Interviewer: How does a small helical binder grip a surface where greasy prolines and valines lie among charged arginines? That is the problem at this site on a 2'-5' RNA ligase family protein from Salinadaptatus halalkaliphilus.

The target sequence: MALEARESVHVECYVRSQLPGPVAERANTIVGRLRRLRDHDRLDSFRVVDWPPVHRHLEYSVSEPTRDELVRTFERWADRSEVTLEPAFRRRESLSSPLEGDELHGRLRVPVVALAVYDDVGPSETLCGVVPYTEPREQGQDRTVTVADWLAAVEPPELTGQVQVPKPTT

The starting 65-residue minibinder: MSDKEEEEELEDIFDFLIEILPGPERKELLEIYEAYQKLPPEKKKEVREEIKRALYRILNKFENQ

Predicted complex (target, then binder):
Amino acid sequence: MALEARESVHVECYVRSQLPGPVAERANTIVGRLRRLRDHDRLDSFRVVDWPPVHRHLEYSVSEPTRDELVRTFERWADRSEVTLEPAFRRRESLSSPLEGDELHGRLRVPVVALAVYDDVGPSETLCGVVPYTEPREQGQDRTVTVADWLAAVEPPELTGQVQVPKPTT
Amino acid sequence: MSDKEEEEELEDIFDFLIEILPGPERKELLEIYEAYQKLPPEKKKEVREEIKRALYRILNKFENQ
């Protein structure tokens, strides 16, 4: 008898702090869509968290990654999956000496909103996706999977329910 | 608002649009972003408000699809 274990999906939603109002409003819409997915059993859990700090402060937990450490973990997933995290994740070219440590930490730009998707099937969580990501194309334009694309792919049609409410005319 | 704060706001809007727009529009936006970044600081100040207004127009247009 094969064990048909249901995939256990946890999402970490990383959001920048101190966003302009219109951008923050759209980030909040994304969080609302995640909450609906959890409420309809499309996710087992999710958390909304700020991106980690660029560098460790004198009084910090050693168990918490810096921003660069976290993003390097995401980049390892992207390499294994033969995708790239650019352009939503960007590393800027440095004009400063490598010996100027604090300025090196500021060269990584992260998305305003990103999802890290974990599969919790074994004894520990496995990173199985980072969004947004870009599939390189040999010809034509690269294809980016955005957070909105990912949400649309996970959302079932039955989230519209049996009751149809006209959204533009009330 | 300081020049640094205005630049950071503009970069936040660029970053968000780059991460949500489809391929052709994103490519065009990246070209604009790179051109803007190459400008001397005085030229950046001259064009920043116009670019910000255009970016917000793009954001509003995309949401209404």

Designer: Every structure and binding change here is a computer prediction, not a measurement. The binder's first helix offers Glu11, Asp12 and Asp15 to target arginines, Phe16 to a valine patch, and Glu19 to the target backbone. Its second helix meets target Pro87, and its third reaches target Pro22 and Arg26.

Interviewer: How does the binder fare with p.Phe16Tyr/p.Gly23Asn?

Designer: It ranks about level with the start, which remains the incumbent. Tyr16 lies against target Val23, Arg26 and Val112 as phenylalanine does, so there seems to be room for a hydroxyl. Asn23, like glycine, only grazes target Gln141.

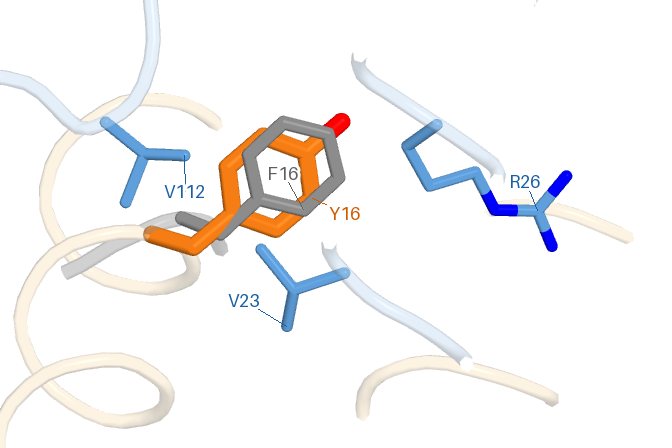
Close-up of p.Phe16Tyr by target Val23, Arg26 and Val112, with the old side chain gray, the new one orange and target residues blue. Only one of the repeated predictions is pictured each time, with dashes for its possible hydrogen bonds; some don't hold up in repeat predictions, and the text doesn't count them.

Interviewer: What about p.Ile13Val/p.Phe16His?

Designer: That mutant ranks far worse, though the contacts don't show why. Val13 still skims target Pro20 and Val23, and His16 keeps phenylalanine's partners. A smaller, more polar ring may suit the valines poorly, but trimming residue 13 could also contribute.

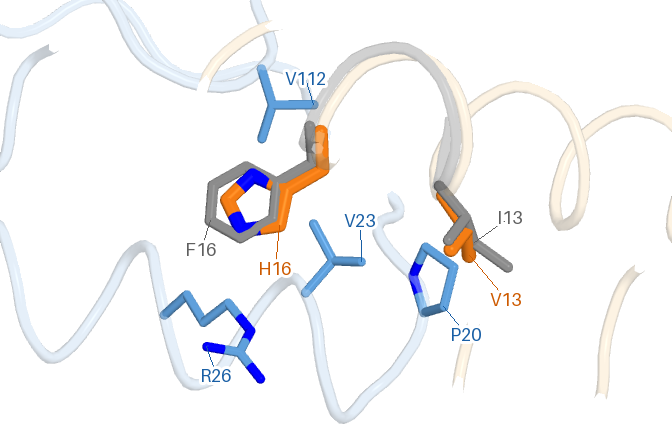
The mutations p.Ile13Val/p.Phe16His, with target Pro20, Val23, Arg26 and Val112.

Interviewer: And p.Gly23Ser/p.Arg26Tyr/p.Glu63Gln?

Designer: It ranks better and becomes the incumbent. On the second helix, Tyr26 stays against target Pro87 but gives up arginine's hydrogen bond to target Thr144, while Ser23 brushes target Asp142 as well as Gln141. In the tail, Gln63 replaces a salt bridge to target Arg26 with a hydrogen bond. Aromatic rings often sit well on proline, though no single mutation can take the credit.

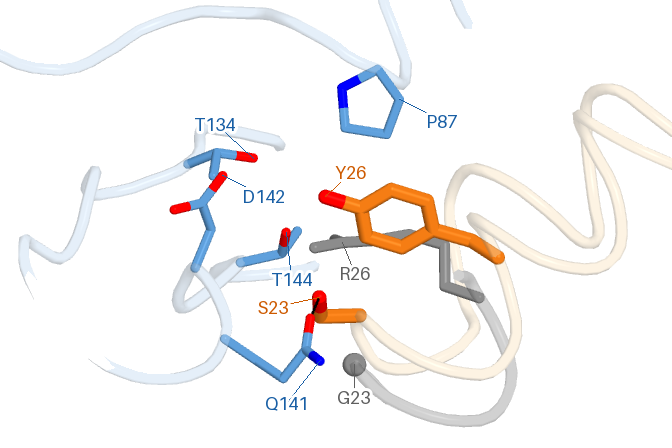
The mutations p.Gly23Ser/p.Arg26Tyr near target Pro87, Gln141, Asp142 and Thr144.

Interviewer: What happens with p.Asp15Tyr/p.Phe16Trp?

Designer: It ranks far worse, and the model cannot place it reliably. The incumbent's Asp15 forms salt bridges with target Arg16, Arg90 and Arg109, which neutral tyrosine cannot do. Tryptophan may also be too bulky for the valine patch.

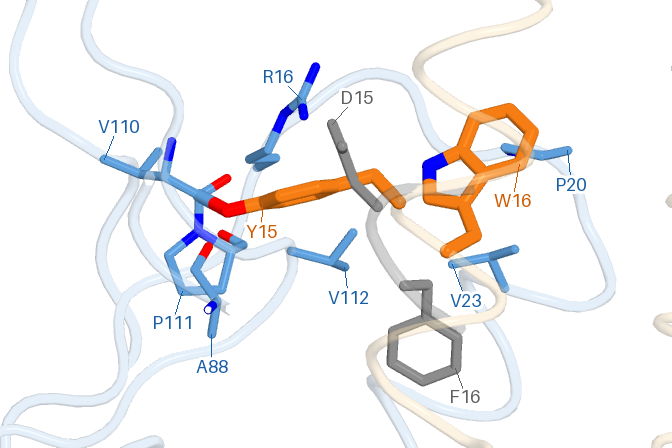
The mutations p.Asp15Tyr/p.Phe16Trp, with target Arg16, Val23 and Val112.

Interviewer: How about p.Ile20Tyr/p.Leu59Phe?

Designer: Far worse than the incumbent, despite new contacts. Ile20 hardly reaches target Thr146, whereas Tyr20 hydrogen-bonds to target Arg26. Phe59 adds target Val23 to leucine's partners, Pro22 and Arg26. Meanwhile binder Asp15 no longer presses against target Arg16, and binder Glu19 leaves target Ala88, so the larger rings may be nudging the first helix out of place.

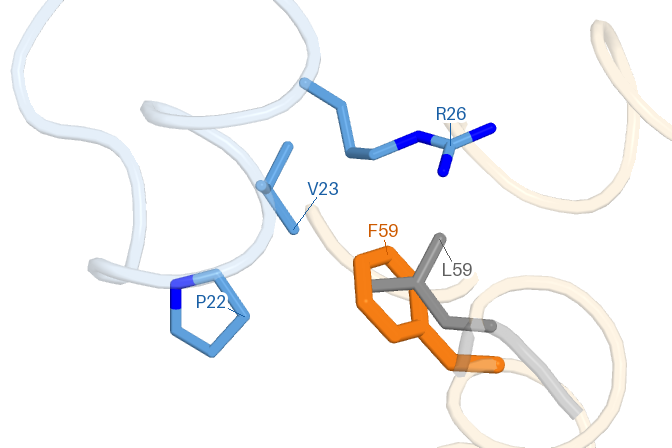
The mutation p.Leu59Phe beside target Pro22, Val23 and Arg26.

Interviewer: What does p.Ser23Gln/p.Tyr26Arg/p.Gln63Lys do?

Designer: It is predicted to bind more weakly, so it is dropped. The restored arginine regains its hydrogen bond to target Thr144, and Gln23 leans more fully on target Gln141. Lys63 hydrogen-bonds to target Arg26 through the backbone, but brings like charges together. The result fits a preference for tyrosine at binder position 26 without isolating it.

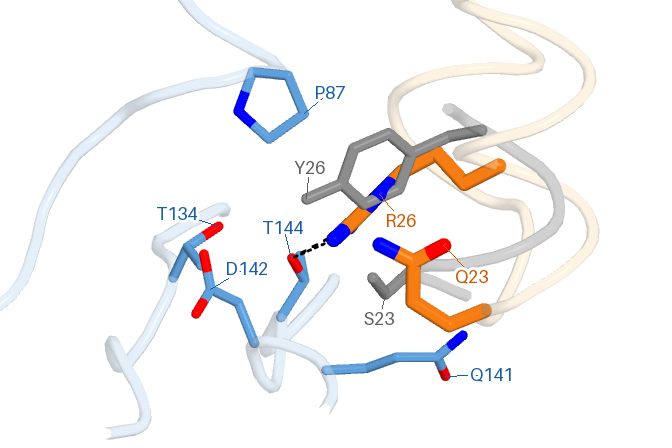
The mutations p.Ser23Gln/p.Tyr26Arg near target Pro87, Gln141 and Thr144.

Interviewer: And p.Ile13Leu/p.Asp15Ser?

Designer: This one ranks far worse, with no dependable bound arrangement. Ile13 is marginal to the interface, but serine removes the charge that Asp15 presents to the target's arginines. A large and a small replacement have now both accompanied a steep fall, which suggests the carboxylate matters, although neither comes alone.

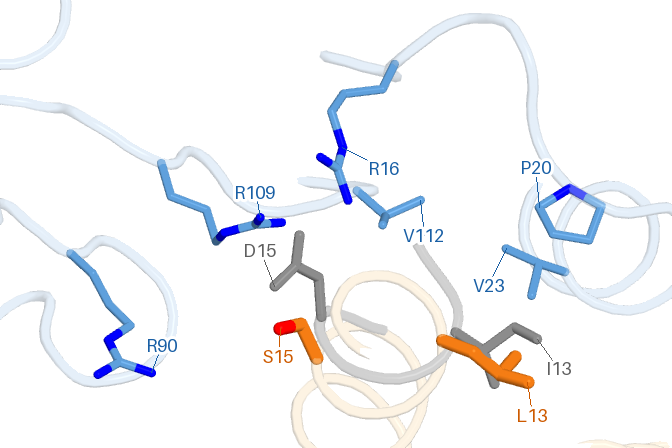
The mutations p.Ile13Leu/p.Asp15Ser, with target Arg16, Pro20, Arg90 and Arg109.

Interviewer: Where does p.Asp12Glu/p.Glu19Ala/p.Tyr26Glu land?

Designer: Far below the incumbent. Glu12 preserves the salt bridge to target Arg16. Ala19, however, loses glutamate's hydrogen bonds to the backbone of target Val112 and Val113, making a backbone-to-backbone bond with target Val147 instead. Glu26 leaves target Pro87 for Thr144. Either lost anchor could explain the fall.

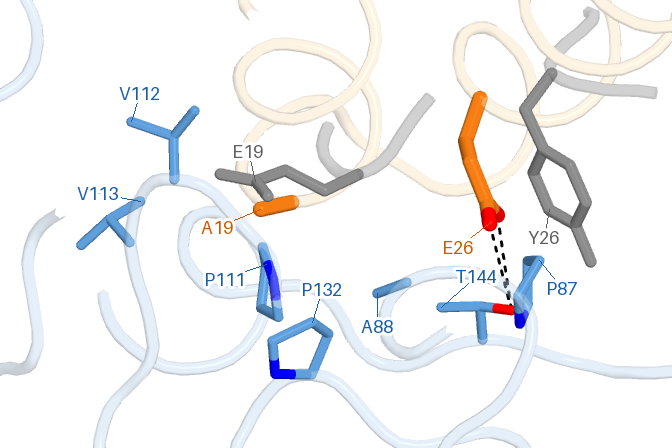
The mutations p.Glu19Ala/p.Tyr26Glu, with target Pro87, Val112, Val113 and Thr144.

Interviewer: What of p.Tyr56Asn/p.Phe62Trp/p.Asn64Thr?

Designer: It ranks far worse. On the third helix, Tyr56 covers target Pro22, which the shorter, polar asparagine only skims. In the tail, Trp62 loses phenylalanine's faint contact with target Arg26, and Thr64 picks up a faint one with target Arg33. Uncovering the proline is my likeliest explanation.

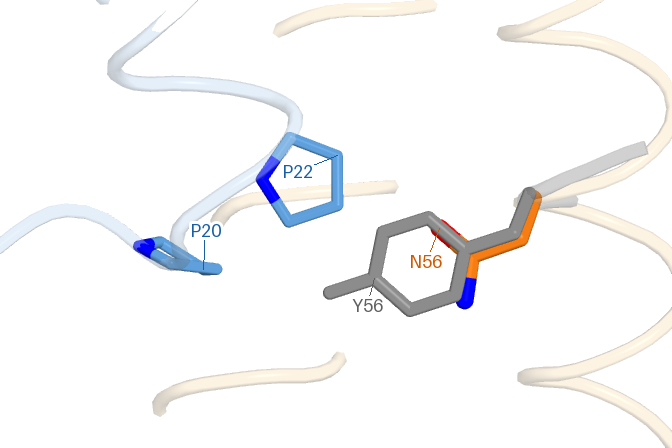
The mutation p.Tyr56Asn beside target Pro20 and Pro22.

Interviewer: How does p.Ile13Val/p.Glu19Asp/p.Leu59Lys compare?

Designer: It ranks far worse, and its placement is too uncertain to read contacts from. Aspartate keeps the charge at binder position 19 but may be too short to reach the target backbone. Lys59 puts a positive charge where leucine meets target Pro22 and Arg26. Val13 also appears in an earlier poorly ranked mutant, so all three are suspects.

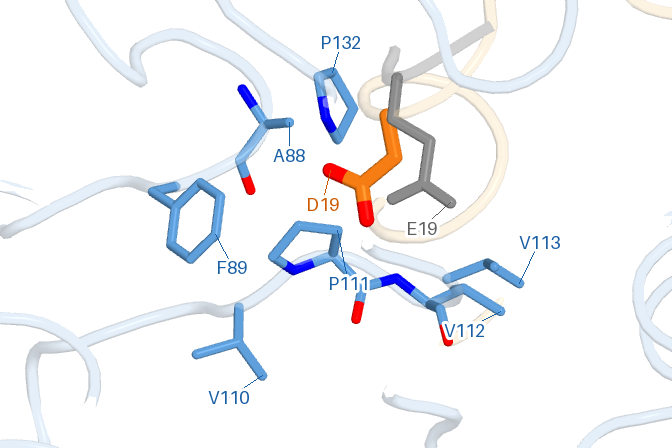
The mutation p.Glu19Asp, laid onto the earlier design's pose, with target Pro111, Val112 and Val113.

Interviewer: And p.Glu11Pro/p.Leu30Ala/p.Leu59Tyr?

Designer: The ranking is far worse, and no trustworthy complex emerges. Proline removes Glu11's salt bridge to target Arg109 and may disrupt the first helix. Alanine shortens a side chain that rests on target Arg90, and Tyr59 may crowd leucine's spot by target Pro22 and Arg26.

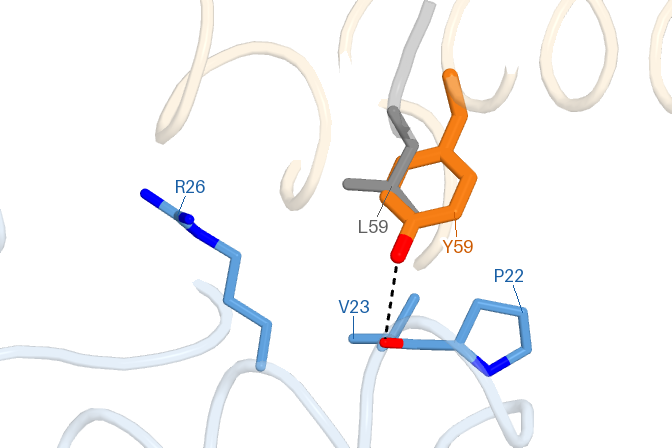
The mutation p.Leu59Tyr by target Pro22, Val23 and Arg26.

Interviewer: What comes of p.Phe16Tyr/p.Glu19Gln?

Designer: It is predicted to bind more tightly and takes over as incumbent. Tyr16 keeps phenylalanine's partners. Gln19 retains the hydrogen bonds to the backbone of target Val112 and Val113 and still rests on target Ala88 and Pro111, while binder Asp12 gains contact with target Leu19. Glutamine has glutamate's reach without its charge, which may be easier to bury. Tyr16 leaves the ranking level when paired with Asn23, so I lean toward Gln19 as the cause, without proof.

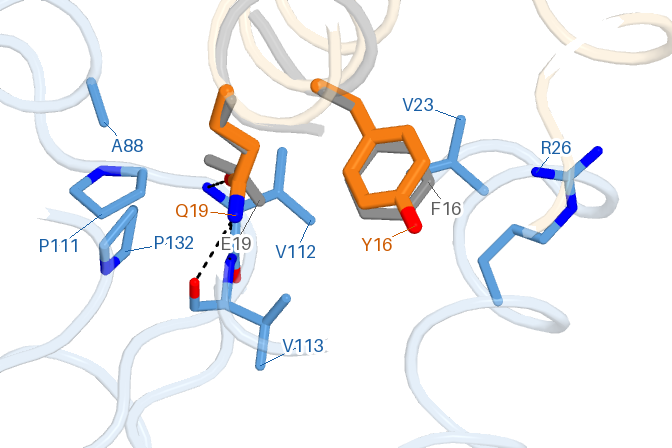
The mutations p.Phe16Tyr/p.Glu19Gln, with target Val23, Pro111, Val112 and Val113.

Interviewer: How about p.Pro24Lys/p.Leu30Met?

Designer: The ranking is essentially unchanged, and the incumbent stays. Lys24 grazes target Gln141 just as proline does. Met30 swaps leucine's firmer contact with target Arg90 for light ones with Pro87 and Arg90. These second-helix positions appear to tolerate some change.

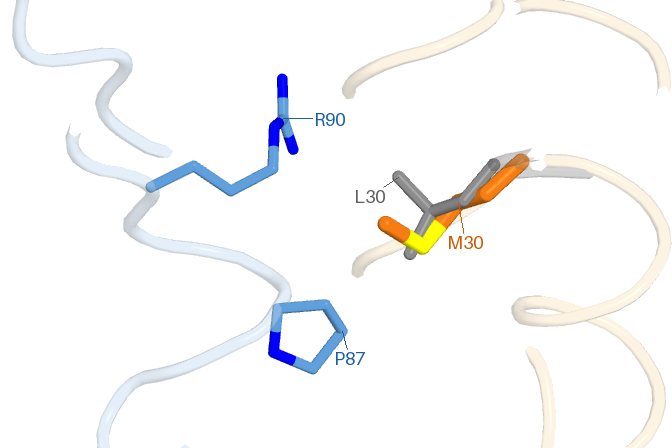
The mutation p.Leu30Met near target Pro87 and Arg90.

Interviewer: And p.Leu30Met/p.Asn60Glu/p.Phe62Tyr?

Designer: This mutant ranks better, and all three mutations carry forward. Met30 again sits lightly by target Pro87 and Arg90. Tyr62 gains a backbone hydrogen bond to target Arg26. Glu60, like asparagine, scarcely meets that arginine, though its charge may complement it. Binder Gln65 settles on target Thr146, but does so in the previous mutant too. That comparison points toward positions 60 and 62 without separating them.

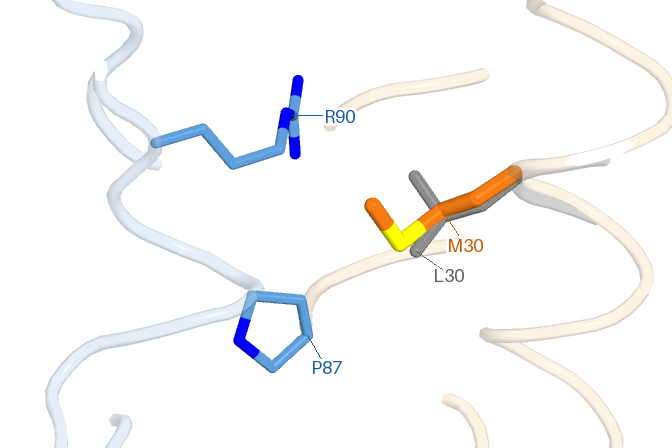
The mutation p.Leu30Met, with target Pro87 and Arg90.

Interviewer: What happens with p.Phe14Tyr/p.Tyr16Met/p.Pro24Ser?

Designer: It ranks far worse. Met16 keeps tyrosine's partners and adds target Ala27, Tyr14 presses closer to target Arg90, and Ser24 loses proline's contact with target Gln141. New salt bridges form along the first helix, yet binder Asp12, Asp15 and Ile18 lose close contact with target Leu19, Arg16 and Pro87, respectively. Perhaps a flexible methionine seats that helix less well than a ring.

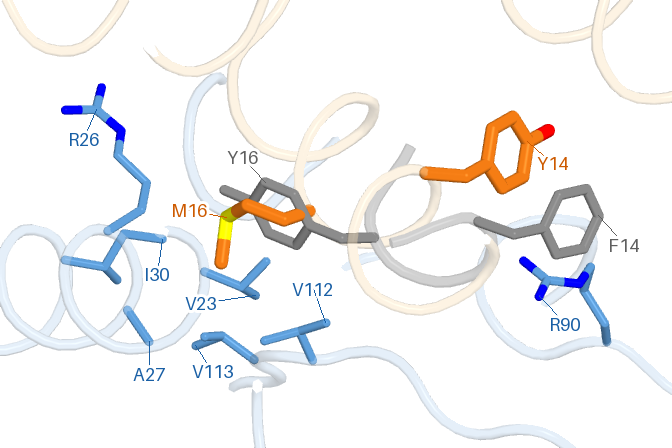
The mutations p.Phe14Tyr/p.Tyr16Met, with target Val23, Ala27, Arg90 and Val112.

Interviewer: And p.Glu9Leu/p.Ser23Arg/p.Asn64His?

Designer: Predicted binding is weaker, so the incumbent stands. Leu9 lies on target Pro20 as glutamate does, and Arg23 turns serine's contact with target Asp142 into a salt bridge. His64 loses a faint contact with target Arg33, and binder Gln65 comes away from target Thr146. An exposed salt bridge may be worth too little to offset a disturbed tail.

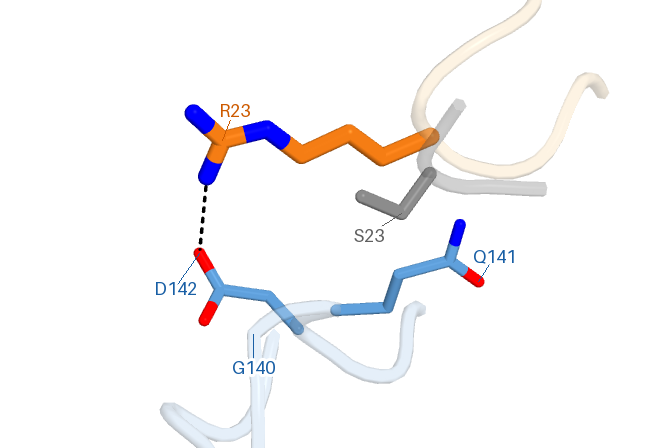
The mutation p.Ser23Arg by target Gln141 and Asp142.

Interviewer: Which design is best overall?

Designer: The one carrying p.Phe16Tyr/p.Glu19Gln/p.Gly23Ser/p.Arg26Tyr/p.Leu30Met/p.Asn60Glu/p.Phe62Tyr/p.Glu63Gln. It ranks far better than the start, with a confidently predicted interface.

Its sequence: MSDKEEEEELEDIFDYLIQILPSPEYKELMEIYEAYQKLPPEKKKEVREEIKRALYRILEKYQNQ

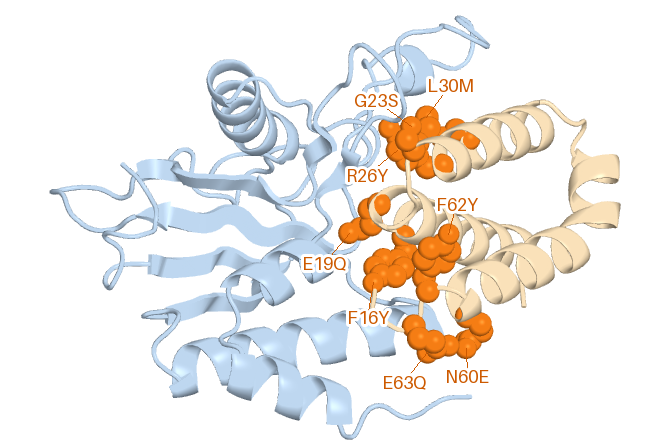
The whole final complex, with the target pale blue, the binder pale orange and side chains that differ from the start as orange spheres.

Interviewer: So what does this target want from a binder?

Designer: With the caution that every mutation comes in company, the predictions favor an acidic first helix, with Glu11, Asp12 and especially Asp15 facing target Arg16, Arg90 and Arg109. Binder position 16 suits phenylalanine or tyrosine against target Val23 and Val112. Position 19 needs a polar side chain long enough to reach the backbone of target Val112 and Val113, preferably glutamine.

Around that core, they favor Tyr26 on target Pro87, Tyr56 and Leu59 on target Pro22, a small serine at 23, and Glu60 and Tyr62 near target Arg26. They argue against neutralizing Asp15, shortening residue 19, using histidine, tryptophan or methionine at 16, or putting a ring or positive charge at 59. Avoid adding contacts for their own sake, since mutants that gain new ones while loosening the first helix's existing grip rank far worse.